Side-chain replacements in a minibinder against the anti-sigma F factor antagonist

The target is the anti-sigma F factor antagonist from an Oscillospiraceae bacterium.

Target sequence: MSVYRQKGGFSLQIELTIHDKTLVVWLSGELDHHVAKQVRLMIERTLPGKNIKHLVFDFSDLTFMDSSGIGMIIGRYKLIKSIGGHVALVCKNLQMKRLIEMSGLTKLIQIYPDVNQAISEVTTA

Starting binder sequence: MSIEDYLEDFRRDHRYFLEDVEDVARESKDREEAIEFLESLLKTAANAVEYYERRKGFSEDDLRAFREVVEDYADQLREIAERFRRDD

In silico complex, binder last:
């Protein structure tokens, strides 16, 4: 039933790319409960057998995030940290950056202005 | 997906969030850092309810169910923070 989905429910896009040992997760649109679950499952399916150590969330095109998105990120942070890796966020939008800062995520995870810098930082940390 | 399935997933995921949050808080430098982290999460806990209140197609009963799950999550975040304040 589509009662709780927006018209055009494919406005969100999720793209995973691998750069050496770093998995980059690009998201556009709104990171709500449904999307957060999809992202978690996609990451969980990608990590085994790929020798991934680090994770970058690219939020450059993200417009909203709720407690489900925050919880998903914390869970991925805990997982990556347990294997000796690092997590970073990419954010350019001031409004989204403020939301991330207010959520407490910046106590765990650094924000960078672009993907290449984030990849470099998690790799050299 | 049905609203009942959505609420069940929502409830289950927030239980997992609490486990992860407590583990991360326990690895903080000190209890003040842990408490600040938990308090920050509390500030953003309600934004899920506000998001769903604006979406069409949710009944008053559905929204009440979302509020109850989020409030329980917030209550448990407060309980975790209180344990850190008691120097547990």
């Amino acid at each position: 039933m589509s009662v709780y989905r927006q018209k055009g429910g494919f406005s969100l896009q999720i793209e995973l790319t691998i750069h050496d040992k770093t998995l980059v997760v690009w998201l556009s649109g709104e990171l709500d409960h449904h999307v957060a679950k999809q992202v978690r499952l996609m990451i969980e399916r990608t990590l085994p057998g790929k020798n991934i150590k680090h994770l970058v969330f690219d939020f450059s095109d993200l417009t909203f995030m709720d407690s489900s998105g925050i919880g998903m990120i914390i869970g991925r942070y805990k997982l990556i940290k347990s294997i000796g890796g690092h997590v970073a966020l990419v954010c350019k939008n001031l409004q989204m950056k403020r939301l991330i800062e207010m959520s407490g995520l910046t106590k765990l995870i650094q924000i960078y202005p672009d993907v290449n810098q984030a990849i470099s930082e998690v790799t050299t940390a | 997906m049905s609203i009942e399935d959505y609420l069940e997933d929502f409830r289950r995921d927030h239980r997992y969030f609490l486990e992860d949050v407590e583990d991360v808080a326990r690895e903080s430098k000190d209890r003040e850092e842990a408490i600040e982290f938990l308090e920050s999460l509390l500030k953003t806990a309600a934004n899920a309810v506000e998001y769903y209140e604006r979406r069409k197609g949710f009944s008053e009963d559905d929204l009440r169910a979302f509020r109850e799950v989020v409030e329980d999550y917030a209550d448990q975040l407060r309980e975790i923070a209180e344990r850190f304040r008691r120097d547990d």

Nothing here is measured in a laboratory: every structure is a computer prediction, and each effect is judged from the predicted interface.

1. The first design changes binder histidine 14 to arginine, glutamate 27 to aspartate, lysine 56 to arginine and phenylalanine 58 to lysine. In helix 1, His14 hydrogen-bonds to target Ser67 and Glu27 forms a salt bridge with target Lys81; the other two are loop residues without stable target contacts. The set is predicted to be strongly deleterious. The binder can no longer be placed reliably, so the cause is uncertain, although a long, charged arginine may fit poorly beside target Ser67.

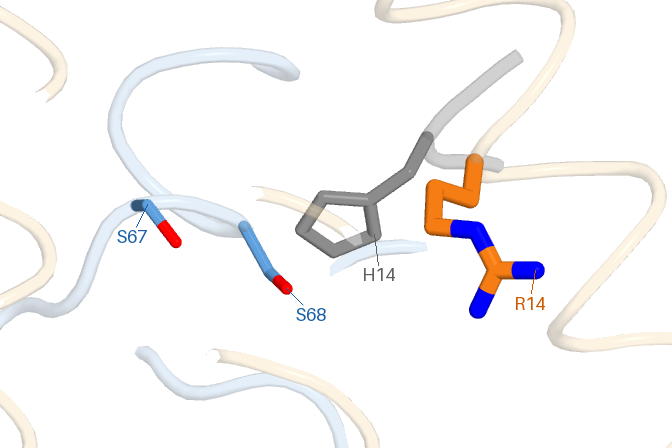
Binder histidine 14 to arginine, with the old side chain in gray, the new one in orange and target Ser67 and Ser68 in blue. Dashes in these pictures mark polar contacts in a single prediction; the text follows the consensus of the predictions, so the two can differ.

2. In the starting binder, a replacement of glutamate 27 to lysine reverses the charge that pairs with target Lys81. The predicted effect is neutral, and the starting sequence remains the best design so far. Lys27 finds no lasting partner, which suggests that this salt bridge contributes little.

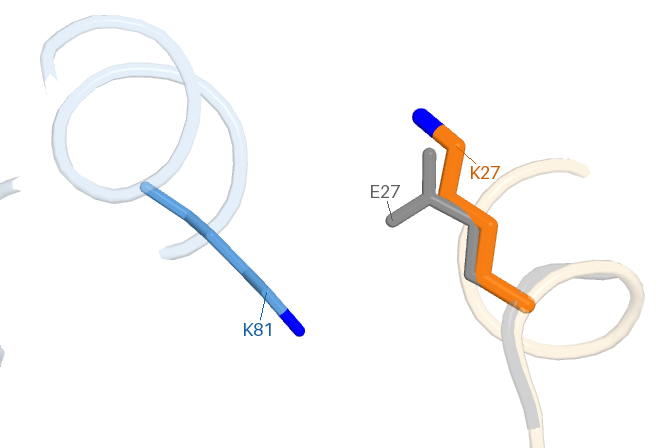
Binder glutamate 27 to lysine, shown with target Lys81.

3. This design changes binder tyrosine 6 to threonine, phenylalanine 10 to glutamine, tyrosine 52 to glutamine and arginine 55 to tyrosine. Tyr6 and Phe10 in helix 1 rest against target His33, Tyr52 in helix 2 grazes target Asp32, His33 and Asp66, and loop residue Arg55 has no stable target partner. Together the replacements are predicted to be strongly deleterious. Thr6 and Gln10 still reach target His33, but binder Asp9 loses its salt bridge to target Lys37. Smaller polar side chains may cover the histidine ring less well.

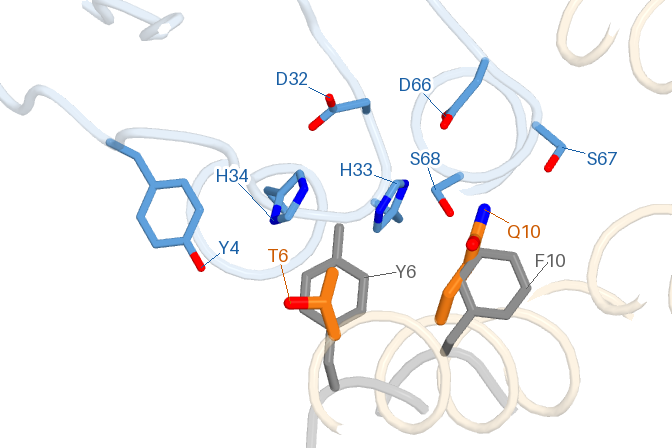
Binder phenylalanine 10 to glutamine and tyrosine 6 to threonine, with target residues including Asp32, His33 and His34.

4. The replacement is binder valine 21 to isoleucine, at a helix 1 position that only brushes target Ile74. It is predicted to be beneficial and is carried forward in the best design so far. Ile21 now packs against target Ile74, probably because its extra carbon closes a gap between hydrophobic surfaces.

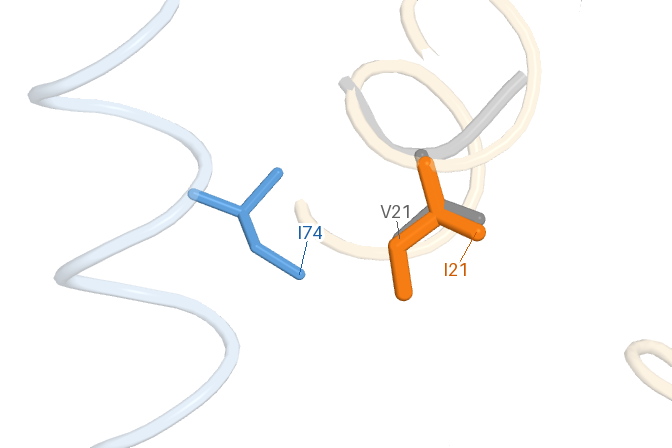
Binder valine 21 to isoleucine, shown with target Ile74.

5. This design changes binder aspartate 9 to serine, phenylalanine 10 to leucine, phenylalanine 17 to tyrosine and alanine 48 to threonine. Asp9 and Phe10 contact target His33, and Asp9 also pairs with target Lys37. Phe17 in helix 1 lies over target Ser68 and Gly71, while Ala48 in helix 2 meets target Asp66. The combination is predicted to be beneficial, and all four replacements join Ile21 in the best design so far. Tyr17 adds a hydrogen bond to the backbone of target Ser68 and reaches target Met72. Thr48 hydrogen-bonds to the backbone and side chain of target Ser67, which loses its bond to binder His14. Ser9 and Leu10 keep hold of target His33, and binder Tyr52 gains a hydrogen bond to target Asp66. The hydroxyls at 17 and 48 plausibly satisfy polar groups while preserving packing, but this design isolates neither.

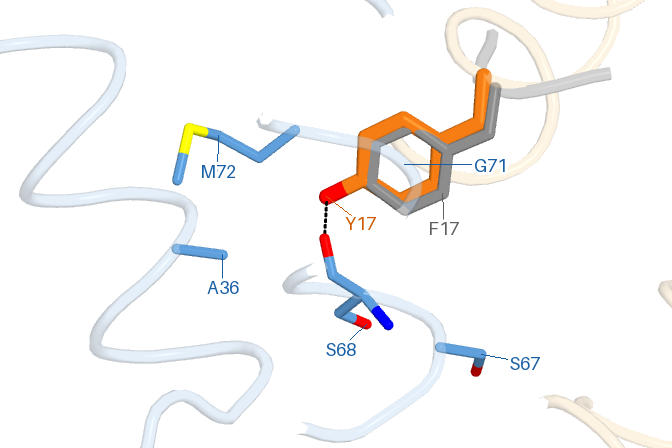
Binder phenylalanine 17 to tyrosine, with target residues including Ser68, Gly71 and Met72.

6. The binder replacements are aspartate 13 to serine, tyrosine 17 to aspartate, asparagine 47 to alanine and arginine 55 to tyrosine. Asp13 in helix 1 contacts target His33 and Lys37, and Tyr17 covers target Ser68, Gly71 and Met72. Asn47 in helix 2 grazes target Met102, and Arg55 now pairs with target Glu30. The predicted effect is deleterious. Asp17 touches only target Gly71, Ser13 bonds to target Ser68, and the salt bridges from 13 and 55 disappear. Exchanging a ring for a short acid over an uncharged patch is a likely contributor.

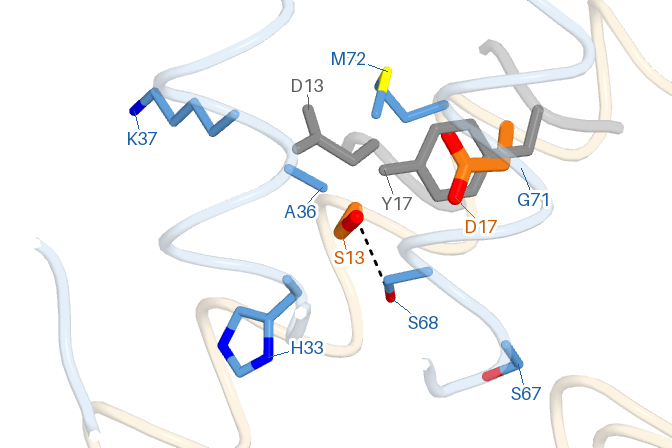
Binder tyrosine 17 to aspartate and aspartate 13 to serine, with target residues including His33, Lys37, Ser68 and Gly71.

7. A replacement of threonine 44 to asparagine alters a residue of binder helix 2 that sits against target Ile70 and Ser103. It is predicted to be neutral and is not kept. Asn44 instead contacts target Ser67 and hydrogen-bonds to its backbone, a gain that may offset the lost packing.

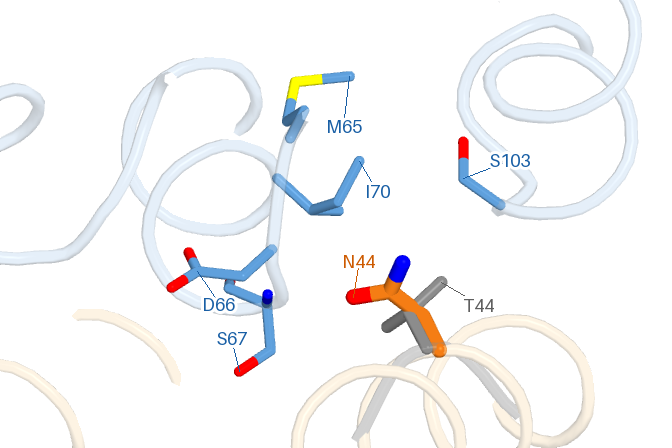
Binder threonine 44 to asparagine, with target residues including Ser67, Ile70 and Ser103.

8. This design changes binder serine 40 to histidine, where helix 2 meets target Ser103. The prediction is neutral, and Ser40 stays. His40 spreads across target Met102, Ser103 and Gly104, so wider coverage of this patch does not appear to help in itself.

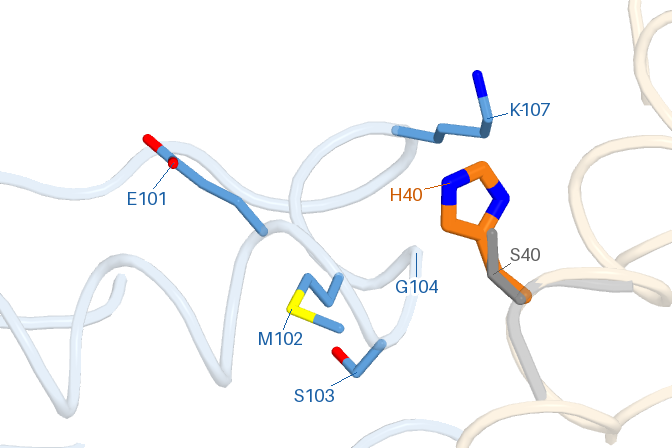
Binder serine 40 to histidine, with target residues including Met102, Ser103 and Gly104.

9. The binder replacements are leucine 10 to aspartate, valine 24 to lysine, serine 40 to glycine and tyrosine 51 to threonine. Leu10 touches target His33, and Val24 in helix 1 nestles against target Tyr77 and Leu108. In helix 2, Ser40 meets target Ser103, while Tyr51 bonds to target Glu30 and leans on target Phe64. This set is predicted to be strongly deleterious. No reliable arrangement of the complex emerges. Placing charges at the hydrophobic positions 10 and 24 is probably costly, and glycine may also destabilize the helix.

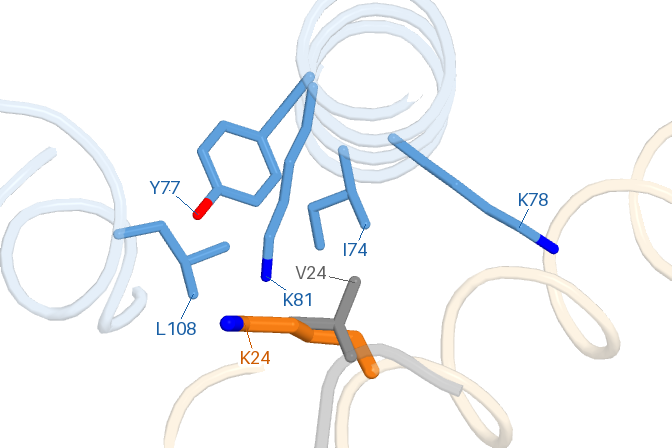
Binder valine 24 to lysine, with target residues including Tyr77, Lys78 and Leu108.

10. This design changes binder valine 24 to isoleucine, phenylalanine 37 to methionine, serine 40 to asparagine and alanine 45 to leucine. Val24 contacts target Tyr77 and Leu108. Along helix 2, Phe37 sits among target Ile74, Gly104, Lys107 and Leu108, Ser40 meets target Ser103, and Ala45 skims target Ser67. A deleterious effect is predicted. Ile24 adds contact with target Lys78, Asn40 shifts to target Gly104 and Leu45 gains nothing, while Met37 retains only target Leu108. A flexible methionine may fill this site less completely than a broad ring.

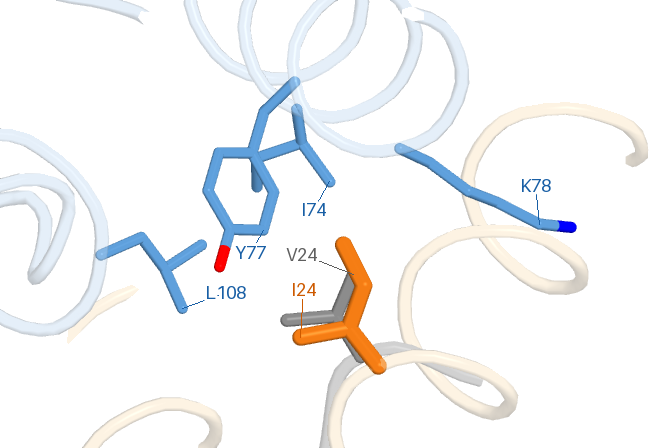
Binder valine 24 to isoleucine, shown with target Ile74, Tyr77, Lys78 and Leu108.

11. The replacement is methionine 1 to histidine, at the binder's amino terminus, which makes no persistent contact with the target. It is predicted to be neutral and is not adopted. His1 is equally unengaged, as expected for a position outside the interface.

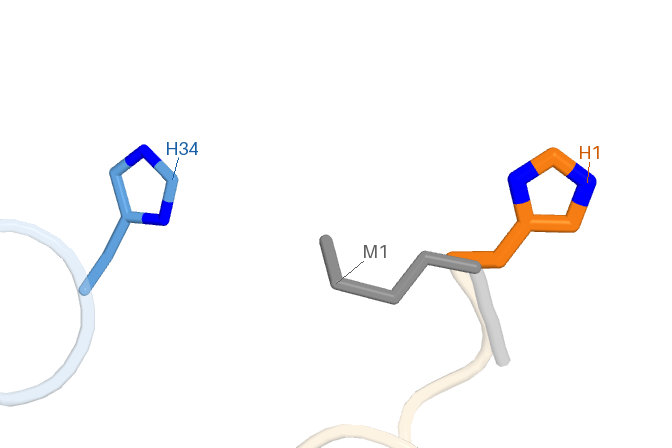
Binder methionine 1 to histidine, shown with target His34.

12. The binder replacements are methionine 1 to threonine, leucine 10 to phenylalanine, valine 24 to tryptophan and asparagine 47 to tyrosine. Met1 is free of the target, Leu10 touches target His33, Val24 meets target Tyr77 and Leu108, and Asn47 grazes target Met102. Together they are predicted to be deleterious. Trp24 additionally reaches target Lys107, and Tyr47 lies against target Phe64 and Met102. However, binder Asp20, Glu27 and Leu41 lose contact with target Gly75, Lys81 and Ile74, respectively. The bulky tryptophan may hold its neighbors away from the target helix.

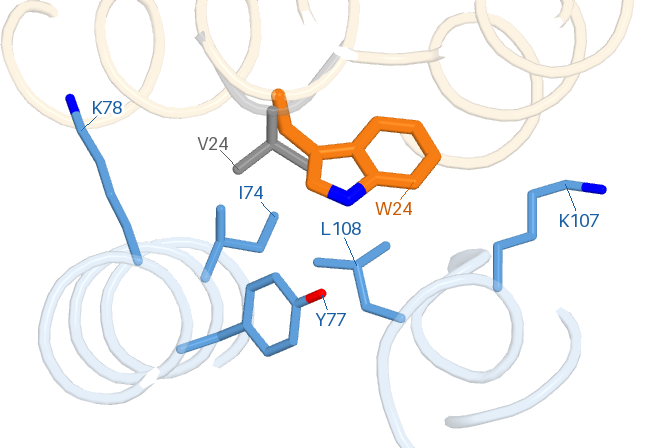
Binder valine 24 to tryptophan, with target residues including Tyr77, Lys107 and Leu108.

13. This design changes binder aspartate 13 to phenylalanine, aspartate 20 to phenylalanine, tyrosine 52 to methionine and arginine 55 to glutamate. Asp13 and Asp20 in helix 1 form salt bridges with target Lys37 and Lys78, respectively, Tyr52 hydrogen-bonds to target Asp66, and Arg55 pairs with target Glu30. The predicted effect is strongly deleterious. The binder's position becomes too uncertain to assign contacts. Lost charge complementarity is a plausible cause, since acids are removed near the target lysines and another is introduced near target Glu30.

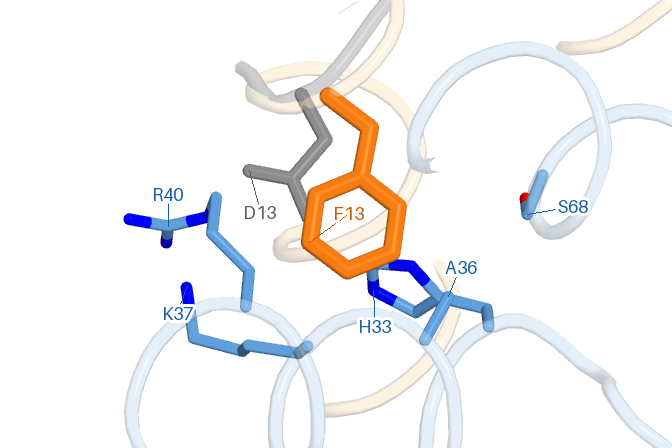
Binder aspartate 13 to phenylalanine, overlaid on the earlier design's pose, with target residues including His33, Lys37 and Arg40.

14. A replacement of tyrosine 17 to alanine removes the binder side chain that covers target Ser68, Gly71 and Met72 and bonds to the Ser68 backbone. It is predicted to be strongly deleterious. Ala17 scarcely reaches target Gly71. On the other helix, binder Thr44 leaves target Ile70, and Thr48 loses its bond to the target Ser67 side chain. This single change shows that the prediction depends heavily on Tyr17, whose ring probably fills the space above the target glycine and helps seat both helices.

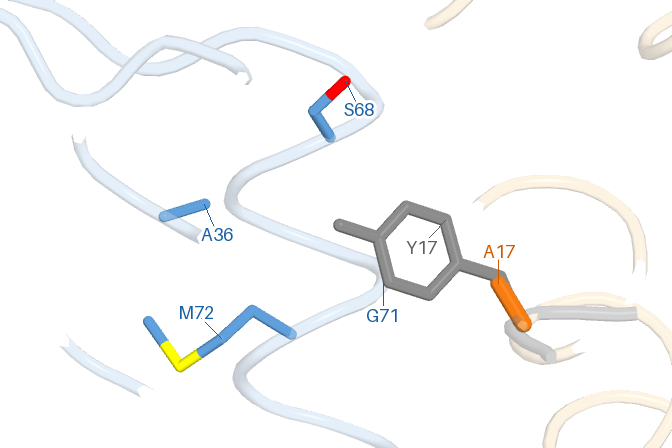
Binder tyrosine 17 to alanine, shown with target Ala36, Ser68, Gly71 and Met72.

15. The binder replacements are aspartate 23 to arginine, glutamate 33 to lysine, alanine 45 to leucine and threonine 48 to tyrosine. Asp23 in helix 1 pairs with target Lys78. In helix 2, Glu33 brushes target Lys107, Ala45 skims target Ser67, and Thr48 engages target Asp66 and Ser67. A strongly deleterious effect is predicted. The complex has no dependable geometry, so any explanation is tentative: the new positive charges may repel the target lysines, and tyrosine may be too large for position 48.

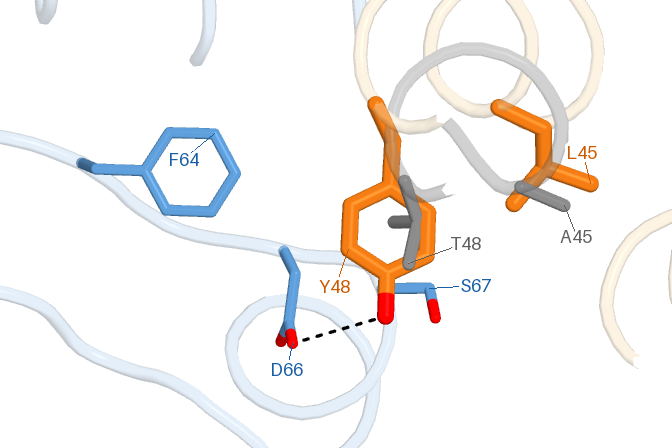
Binder threonine 48 to tyrosine and alanine 45 to leucine, shown with target Phe64, Asp66 and Ser67.

16. This design changes binder methionine 1 to leucine, serine 9 to tyrosine, tyrosine 17 to tryptophan and glutamate 36 to asparagine. Met1 has no target partner, Ser9 bonds to target His33, Tyr17 covers target Ser68, Gly71 and Met72, and Glu36 in helix 2 pairs with target Lys107. The set is predicted to be deleterious. Trp17 rests on target His33, Ser68 and Gly71 but lacks the backbone hydrogen bond and the Met72 contact. The hydrogen bond from position 9 and the salt bridge from 36 also vanish, so several polar losses may share responsibility.

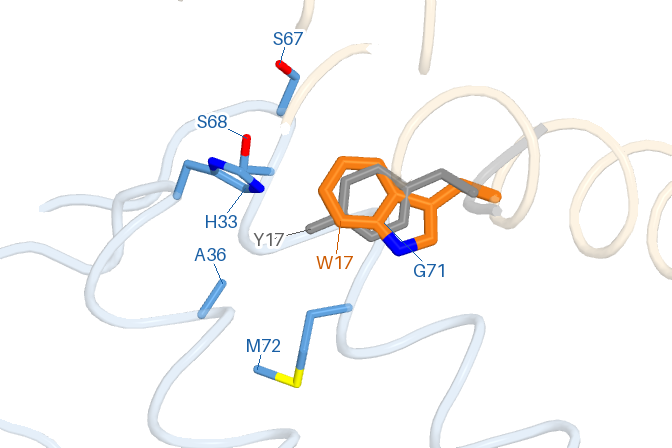
Binder tyrosine 17 to tryptophan, with target residues including His33, Ser68, Gly71 and Met72.

17. The replacement is binder asparagine 47 to alanine, at a position in glancing contact with target Met102. Its predicted effect is neutral, and Asn47 is retained. Ala47 makes no lasting target contact. The asparagine thus seems dispensable, and the decline in design 6 probably comes from the other replacements there.

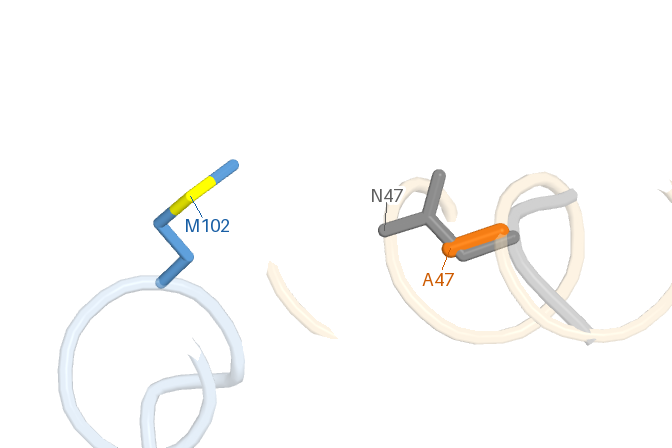
Binder asparagine 47 to alanine, shown with target Met102.

The best design overall is design 5, which carries Ser9, Leu10, Tyr17 and Thr48 together with Ile21 from design 4. Its interface is modelled with confidence and is predicted to be far better than that of the starting binder.

Final binder sequence: MSIEDYLESLRRDHRYYLEDIEDVARESKDREEAIEFLESLLKTAANTVEYYERRKGFSEDDLRAFREVVEDYADQLREIAERFRRDD

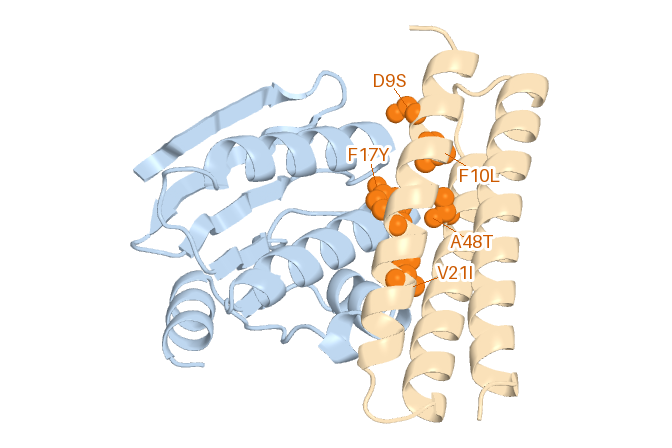
The final complex, with the target in pale blue, the binder in pale orange and side chains that differ from the start as orange spheres.

The predictions favor an aromatic ring at binder position 17, preferably tyrosine, covering target Gly71 and bonding to the backbone of target Ser68. They also favor closely fitted hydrophobic side chains on the patch formed by target Ile74, Tyr77 and Leu108, supplied by binder Ile21, Val24, Phe37 and Leu41. Single replacements support Tyr17 and Ile21; the other preferences are inferred from contacts and combined changes. These include binder Tyr6 and Leu10 around target His33, a small hydroxyl-bearing residue at 48 beside target Ser67, and tyrosines at 51 and 52 facing target Glu30 and Asp66. Acids at binder positions 13, 20, 23 and 36 complement target Lys37, Lys78 and Lys107, as binder Arg55 does target Glu30.

The predictions disfavor a small residue at binder position 17. They also disfavor combinations that put charge or great bulk at 24, polar residues at 10, methionine at 37 or a large ring at 48, or that remove the acids facing target Lys78. Binder positions 1, 27, 40, 44 and 47 each tolerate the single replacement tried, without predicted gain.